The target is a DUF982 domain-containing protein from Rhizobiaceae.

Target sequence: MLSVIWDNALAILLPGMPRAMEIKDPRNAMFVLAEKWPVTYGRAFQRALAFCAKAIEGKCSPSKARLAFLAAAREANVVVVR

Starting nanobody, numbered sequentially: QVQLVESGGGLVQAGGSLRLSCAASGSIFFIFSMGWYRQAPGKQRELVATIDSDGDTDYADSVKGRFTISRDNAKNTVYLQMNSLKPEDTAVYYCRHWLSLRSFELDYWGQGTQVTVSS

In silico complex, binder last:
């Protein structure tokens, strides 16, 4: 499997959810951004989508996608618990 | 949640034109491929036109030269300009947005808009 699993999974708390959700890799991140994210706009949101897609294809490092996802969380006021 | 809403369908005489629009809510529009499909009663759904994230287009042979697909990233919208319409173009037209990556797919369909071409 050409997985781009992050060394350390992230845990985020989406608005209205009782428990943090674990995000292990750019595929998890892409799904959450597309289906669960509290907003559908913003520069960091768009960049996170782009870098996660690139990381899935092996076209950028998993750490770059992880940093982009964290920036999107900050932009959207999504709590990162670890 | 991504939702796709088609509009612009209707009744038109043969030789006429229609422009279909498909607006995406929850937009991740710029990285997706987009397309239009159609289904006439009793037939299988068929591909009409596609446009990828780089803007490259492809068309079914039956519509080449008559139909043009385009996208407007600022409006999160894909269009299908249909000229020189024929009765055989009568169908429900469906918008599709998809992303196909290594072991990862997202695939969204609209509910469809009716196009009826009378002779």
């Amino acid at each position: 499997m050409l997985s781009v699993i992050w060394d350390n999974a992230l845990a985020i708390l989406l608005p209205g959810m009782p428990r943090a959700m674990e995000i292990k890799d750019p595929r998890n991140a892409m799904f959450v951004l597309a289906e669960k994210w509290p907003v559908t706009y913003g520069r960091a949101f768009q960049r996170a989508l782009a870098f996660c897609a690139k990381a899935i294809e092996g076209k950028c490092s998993p750490s770059k996608a992880r940093l982009a996802f964290l920036a999107a969380a900050r932009e959207a006021n999504v709590v990162v618990v670890r | 949640q991504v939702q796709l809403v088609e509009s612009g369908g209707g009744l038109v005489q043969a030789g006429g034109s229609l422009r279909l629009s498909c607006a995406a809510s929850g937009s991740i529009f710029f990285i997706f491929s987009m397309g239009w499909y159609r289904q006439a009663p009793g037939k299988q759904r068929e591909l009409v036109a596609t446009i990828d994230s780089d803007g490259d287009t492809d068309y079914a042979d039956s519509v080449k030269g008559r139909f043009t697909i385009s996208r407007d990233n600022a409006k999160n919208t894909v269009y299908l300009q249909m000229n020189s319409l024929k009765p055989e173009d009568t169908a429900v037209y469906y918008c599709r947005h998809w992303l196909s990556l290594r072991s990862f797919e997202l695939d969204y369909w609209g509910q469809g808009t009716q196009v009826t071409v009378s002779s």

All structures and outcomes here are computed predictions, with no experiment to confirm them.

## Design 1

The mutations are L to F at position 101 and R to F at position 102, both in CDR3. Binder L101 packs against target A53, I56 and E57, while binder R102 hydrogen-bonds with target R27 and E57.

In this variant, the binder's predicted hold is much weaker. No reliable pose emerges, perhaps because adjacent rings crowd the loop. The starting sequence remains the current lead.

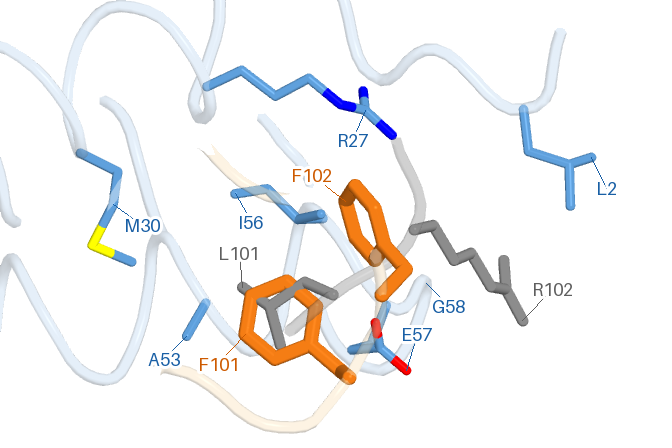
L to F at 101 and R to F at 102, overlaid on the earlier pose near target R27, I56 and E57, with old side chains gray, new ones orange and target residues blue. These views use one predicted model apiece and draw its polar contacts as dashes; the discussion ignores those that don't recur across predictions.

## Design 2

This design changes G to S at position 26, in CDR1, and R to S at position 102. Binder G26 only grazes target T40; binder R102 contacts target R27 and E57.

As a result, predicted affinity is gained, and this becomes the current lead. Binder S26 rests against target T40, and binder S27 gains hydrogen bonds to that residue's backbone, though binder I31 leaves target M30. Binder S102 keeps the backbone hydrogen bonds, suggesting that arginine's side chain is dispensable. Either mutation could supply the gain.

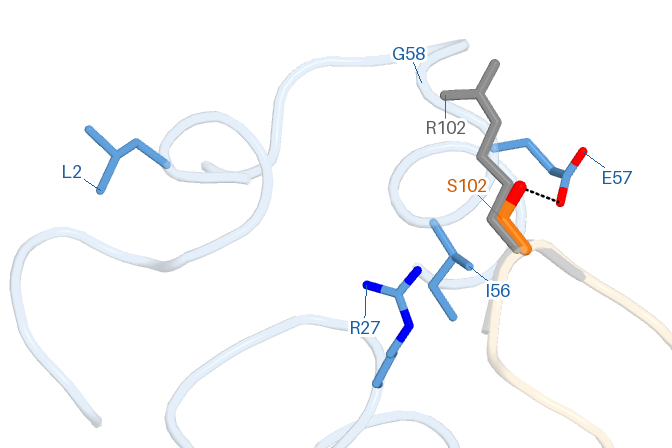
R to S at 102, beside target R27, I56 and E57.

## Design 3

The mutations are S to N at position 102 and F to W at position 104. Binder S102 bonds through its backbone to target R27 and E57; binder F104 sits against target R27, M30, F31 and I56.

The variant is predicted to engage the target far less strongly than the current lead. Binder N102 bonds to the backbone of target I56 instead, binder W104 misses target F31, and binder S103 releases target R27. The larger side chains may displace the loop.

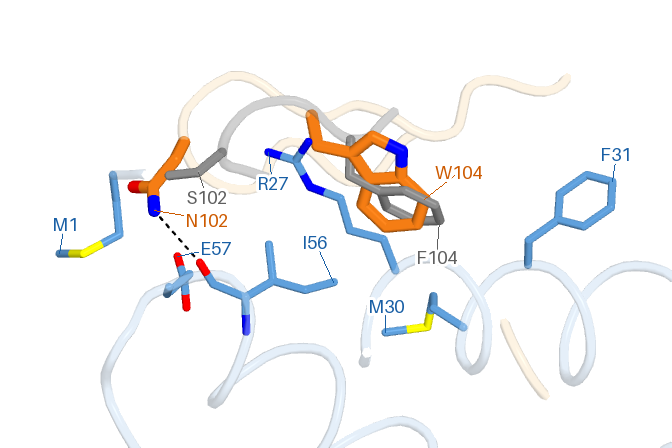
S to N at 102 and F to W at 104, near target R27, F31 and I56.

## Design 4

Here L goes to F at position 101 and Y to R at position 108. Binder L101 lies against target A53, I56 and E57; binder Y108 packs and hydrogen-bonds with target E35.

With these mutations, the modelled binder binds much more loosely, and its placement is uncertain. Arginine could in principle pair with target E35, but nothing supports that here. Phenylalanine at 101 recurs from design 1 and may be too bulky, though it is not isolated.

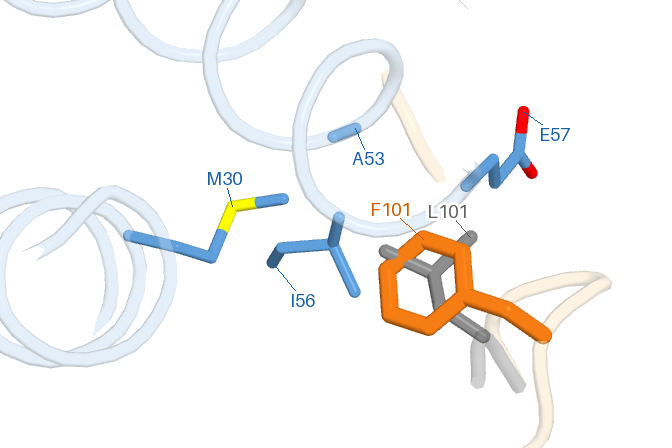
L to F at 101, near target A53, I56 and E57.

## Design 5

This design changes I to L at position 28 and F to Y at position 104. Binder I28 touches target A34 and L49; binder F104 contacts target R27, M30, F31 and I56.

The predicted effect is strongly unfavorable, with no dependable pose. Both mutations are conservative, so shifted branching or an added hydroxyl may be enough to upset closely fitted hydrophobic contacts.

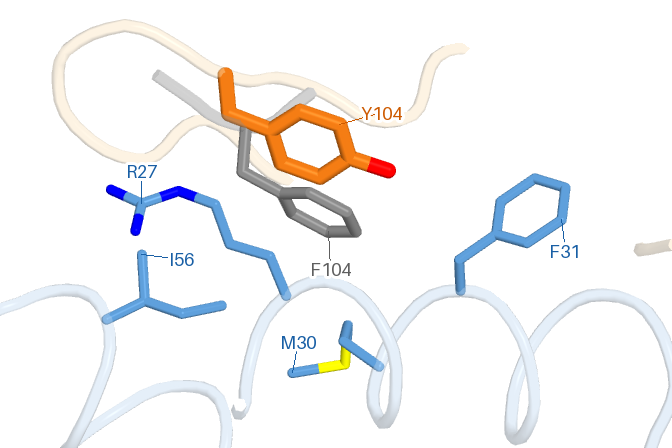
F to Y at 104, overlaid on the earlier pose near target M30, F31 and I56.

## Design 6

The mutations are S to V at position 27 and S to N at position 102. Binder S27 hydrogen-bonds to the backbone of target T40, and binder S102 to target R27 and E57.

These mutations undermine the predicted interaction. Binder V27 merely packs against target T40, and binder N102 touches target M1 instead of its former partners. Binder I28 loses target A34 and L49, and binder F30 also loses that leucine. The missing hydrogen bonds probably help position both loops.

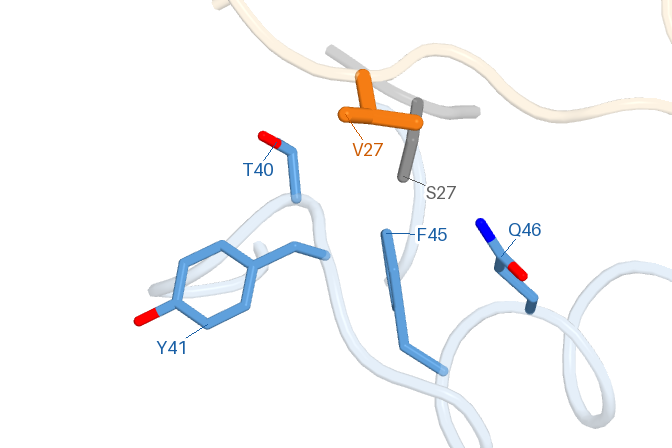
S to V at 27, near target T40, Y41 and Q46.

## Design 7

Here S goes to N at position 103 and F to N at position 104. The backbone of binder S103 bonds to target R27, while binder F104 covers target R27, M30, F31 and I56.

The binder's computed hold is much weaker. Both asparagines only brush target R27, binder S102 loses its bond there, and binder F30 leaves target L49. A new bond from binder S27 to target Q46 does not compensate. A small amide is probably a poor substitute for a ring on this largely hydrophobic patch.

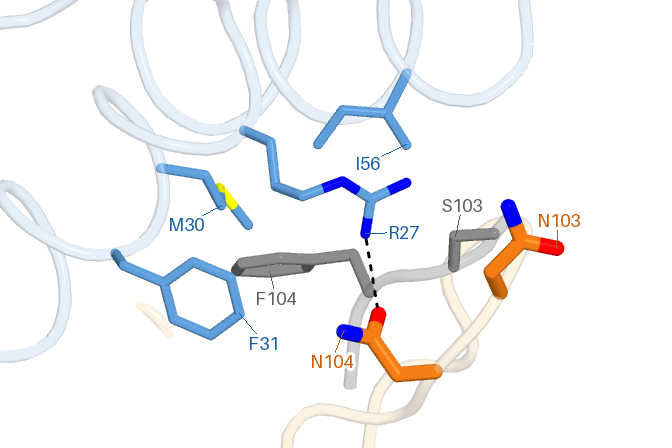
S to N at 103 and F to N at 104, near target R27, M30 and F31.

## Design 8

This design changes S to D at position 26 and L to E at position 101. Binder S26 touches target T40; binder L101 contacts target A53, I56 and E57.

As a result, much predicted affinity is lost, and no clear pose remains. Glutamate would put a negative charge against hydrophobic residues and beside target E57, a plausible cost, although the aspartate may contribute.

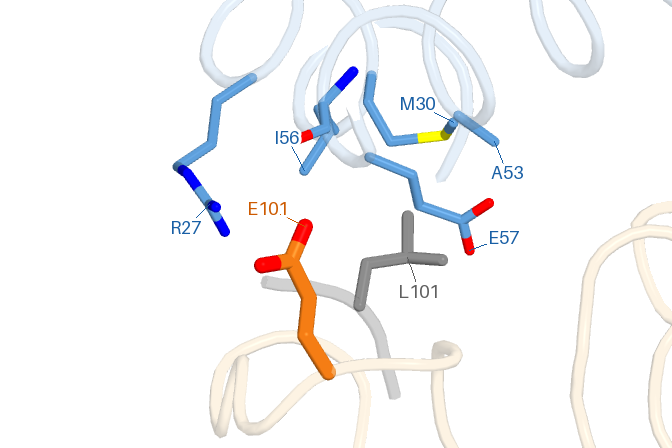
L to E at 101, near target A53, I56 and E57.

## Design 9

The mutations are S to G at position 26 and S to D at position 102. Binder S26 rests on target T40, and binder S102 makes backbone bonds to target R27 and E57.

The variant is expected to engage far less strongly than the current lead, and its pose is unresolved. The starting binder docks with G26, so suspicion leans toward the aspartate, which target E57 may repel.

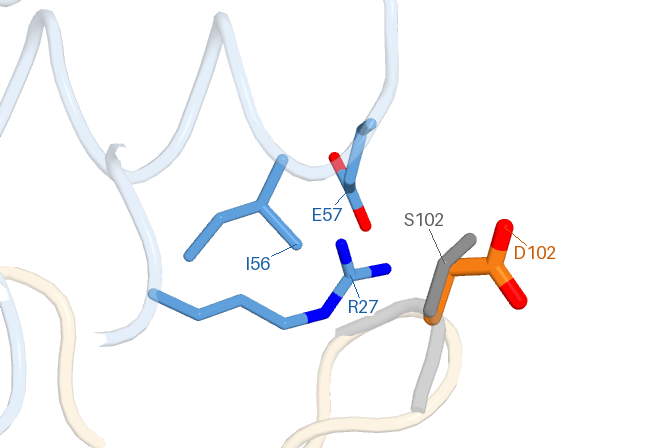
S to D at 102, near target R27 and E57.

## Design 10

Here L goes to M at position 99 and L to F at position 106. Binder L99 grazes target M30, and binder L106 lightly touches target M30, A34 and E35.

With these mutations, the binder is predicted to bind much more loosely, without a trustworthy pose. Such marginal contacts do not explain the drop; the leucines may support CDR3's shape.

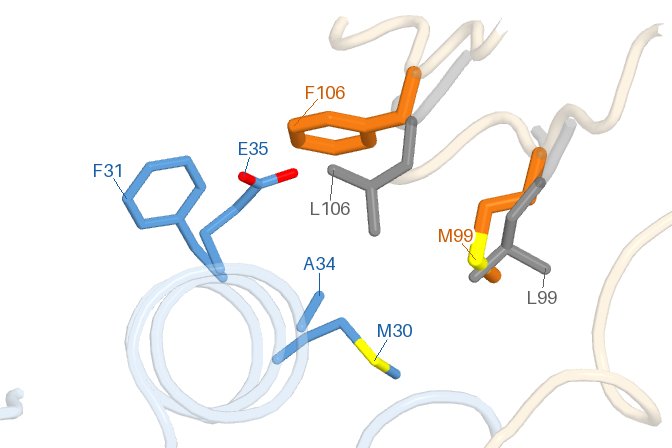
L to M at 99 and L to F at 106, overlaid on the earlier pose near target M30, A34 and E35.

## Design 11

This design changes S to L at position 27, I to W at position 31 and L to N at position 101. Binder S27 hydrogen-bonds to target T40, binder I31 touches target L49, and binder L101 meets target A53, I56 and E57.

The computed effect is strongly unfavorable, leaving no credible pose. The lost hydroxyl, added bulk and reduced hydrophobic surface could each be responsible.

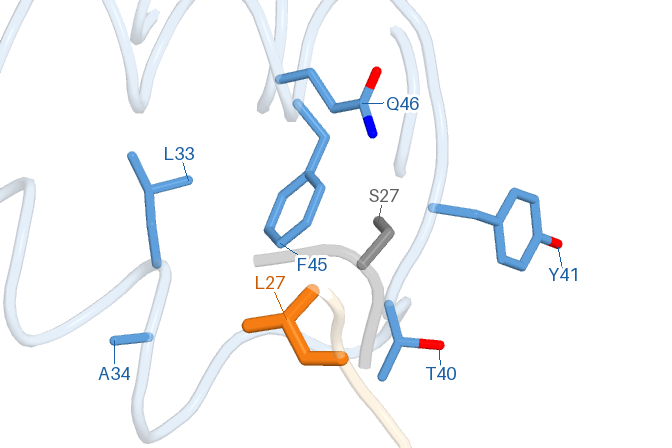
S to L at 27, overlaid on the earlier pose near target T40, Y41 and Q46.

## Design 12

The mutations are S to I at position 103, F to T at position 104 and Y to W at position 108. Binder S103 bonds to target R27, binder F104 packs around target M30 and F31, and binder Y108 bonds to target E35.

The predicted interaction is severely undermined, and the binder cannot be placed reliably. Branched residues may strain the loop, while removing the phenyl ring and tyrosine hydroxyl probably sacrifices contacts.

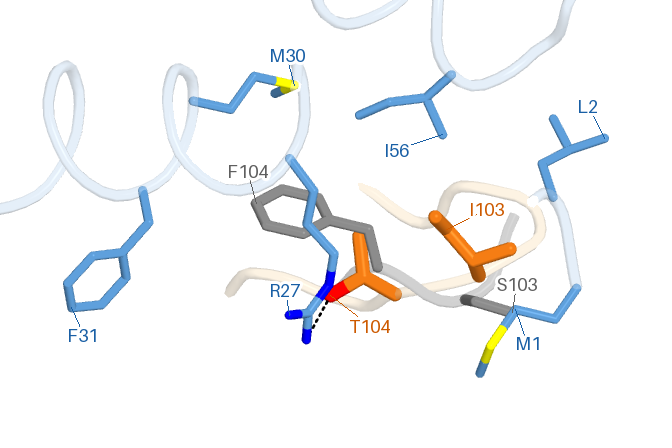
S to I at 103 and F to T at 104, near target R27, M30 and F31.

## Design 13

Here S goes to D at position 33 and S to G at position 103. Binder S33 has no consistent target contact; binder S103 bonds to target R27 through its backbone.

The binder's predicted hold is stronger, making this the current lead. Binder G103 keeps the bond, while binder D33 stays off the target. Hydrogen bonds appear from binder S27 to target Q46 and from binder N76 to target Y41. Glycine may ease the loop's turn, but neither mutation is tested alone.

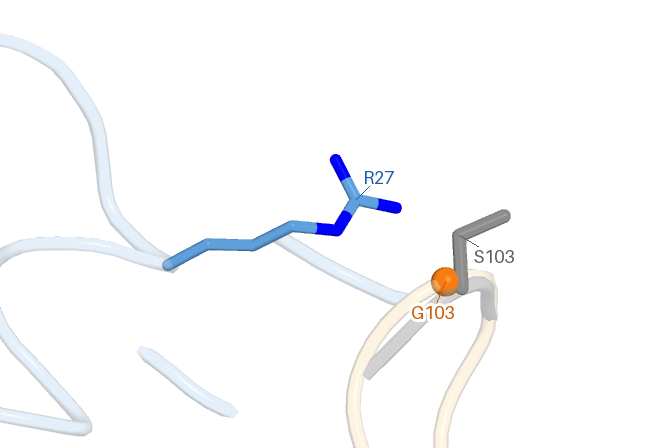
S to G at 103, beside target R27.

## Design 14

This design changes I to S at position 28 and G to A at position 103. Binder I28 packs against target A34, F45 and L49; binder G103 bonds to target R27.

As a result, predicted affinity falls sharply, with no settled pose. Earlier leads accommodate serine at 103, so losing isoleucine's hydrophobic packing seems the likelier cause.

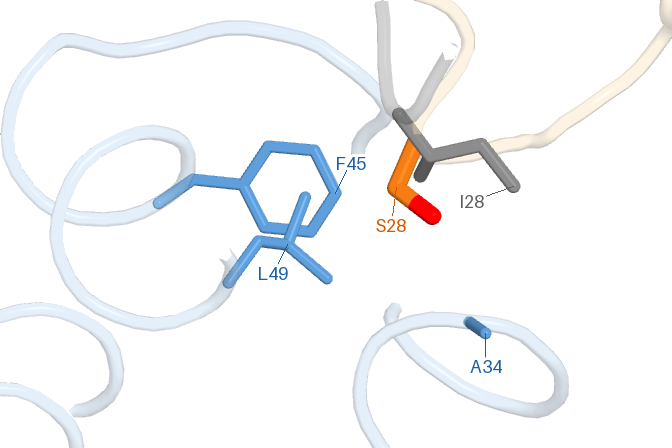
I to S at 28, near target A34, F45 and L49.

## Design 15

The mutations are S to R at position 27 and F to Y at position 104. Binder S27 hydrogen-bonds with target T40 and Q46 and touches target Y41; binder F104 contacts target R27, M30, F31 and I56.

The variant is predicted to engage far less strongly than the current lead, and its position is undetermined. Arginine may not fit serine's niche, and tyrosine at 104 also accompanies the drop in design 5.

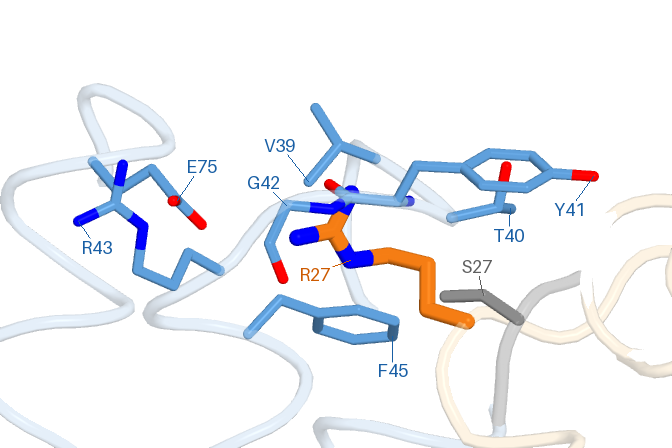
S to R at 27, overlaid on the earlier pose near target T40, Y41 and R43.

## Design 16

This design changes I to L at position 31, F to L at position 32 and M to N at position 34. Binder I31 touches target L49, while binder F32 and M34 make no lasting target contact.

With these mutations, the modelled binder binds more tightly and becomes the current lead. Binder L31 retains target L49, and the other two remain off the interface. Binder L106 now packs against target A34, but binder S27 loses its bonds to target Q46 and binder I28 leaves target F45. These contacts do not clearly explain the gain, which may reflect a reshaped CDR1.

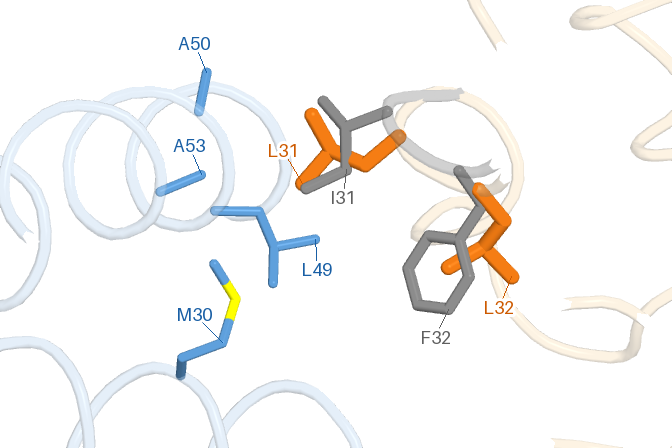
I to L at 31 and F to L at 32, near target M30 and L49.

## Design 17

Here S goes to P at position 102 and F to M at position 104. Binder S102 makes backbone bonds to target R27 and E57; binder F104 packs against target R27, M30, F31 and I56.

The predicted effect is unfavorable. Binder M104 preserves all of phenylalanine's partners. Binder P102 touches target M1 and keeps the bond to target R27 but loses that to target E57, probably because proline lacks a backbone NH. Binder G103 also releases target R27.

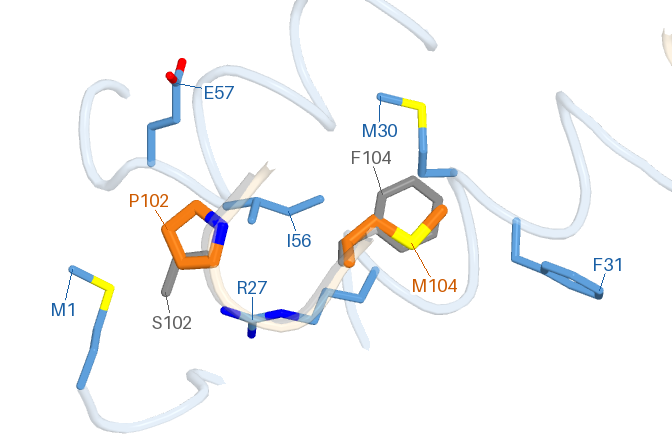
S to P at 102 and F to M at 104, near target R27, F31 and E57.

## Design 18

The mutations are S to I at position 26 and L to P at position 31. Binder S26 touches target T40, and binder L31 touches target L49.

These mutations greatly undermine the predicted interaction, and no convincing pose results. Proline may distort CDR1, or isoleucine may crowd target T40.

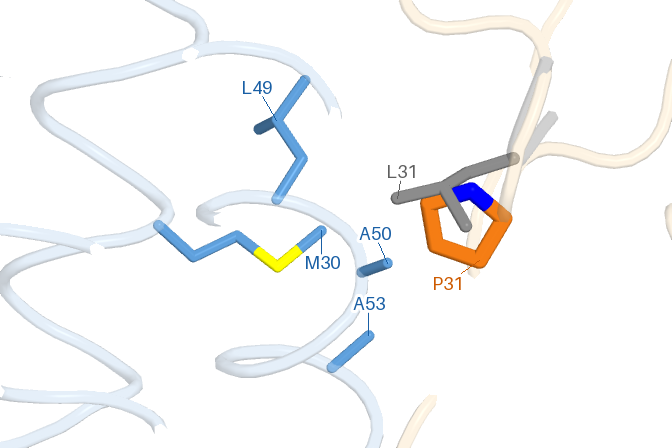
L to P at 31, near target M30, L49 and A53.

## The final lead

Design 16 is the best overall, with a confidently modelled interface and much stronger predicted binding than the start. It carries the mutations from designs 2, 13 and 16.

Final sequence: QVQLVESGGGLVQAGGSLRLSCAASSSIFFLLDNGWYRQAPGKQRELVATIDSDGDTDYADSVKGRFTISRDNAKNTVYLQMNSLKPEDTAVYYCRHWLSLSGFELDYWGQGTQVTVSS

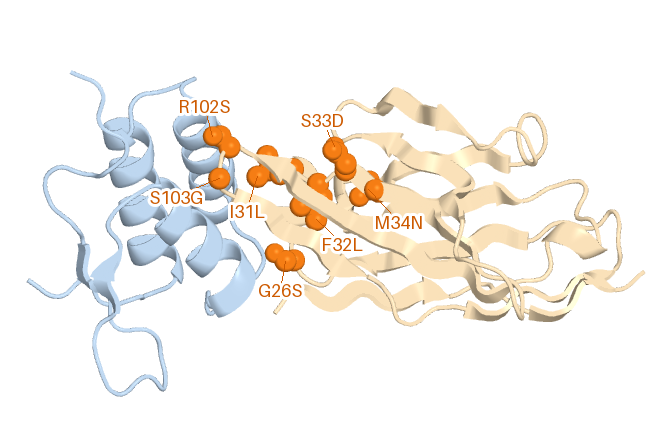
The final complex, with the target pale blue, the binder pale orange and side chains that differ from the start as orange spheres.

## What the target wants

The predictions favor hydrophobic packing on the target's helices, flanked by hydrogen bonds, though mutations always come in groups and individual preferences remain inferences.

In CDR1, they favor small serines at binder positions 26 and 27 against target T40, followed by hydrophobic I28, F30 and L31 around target L49. In CDR3, they favor leucine at 101 against target A53 and I56, and phenylalanine at 104 against target M30 and F31. Between these, serine at 102 and glycine at 103 present the backbone to target R27, with 102 also reaching target E57. Binder L106 packs on target A34, and binder Y108 supplies a ring and hydroxyl for target E35.

The predictions disfavor larger residues at binder position 27, polar replacements at 28, 101 or 104, bigger rings at 101 or 104, acidic side chains near target E57, and proline at 31 or 102.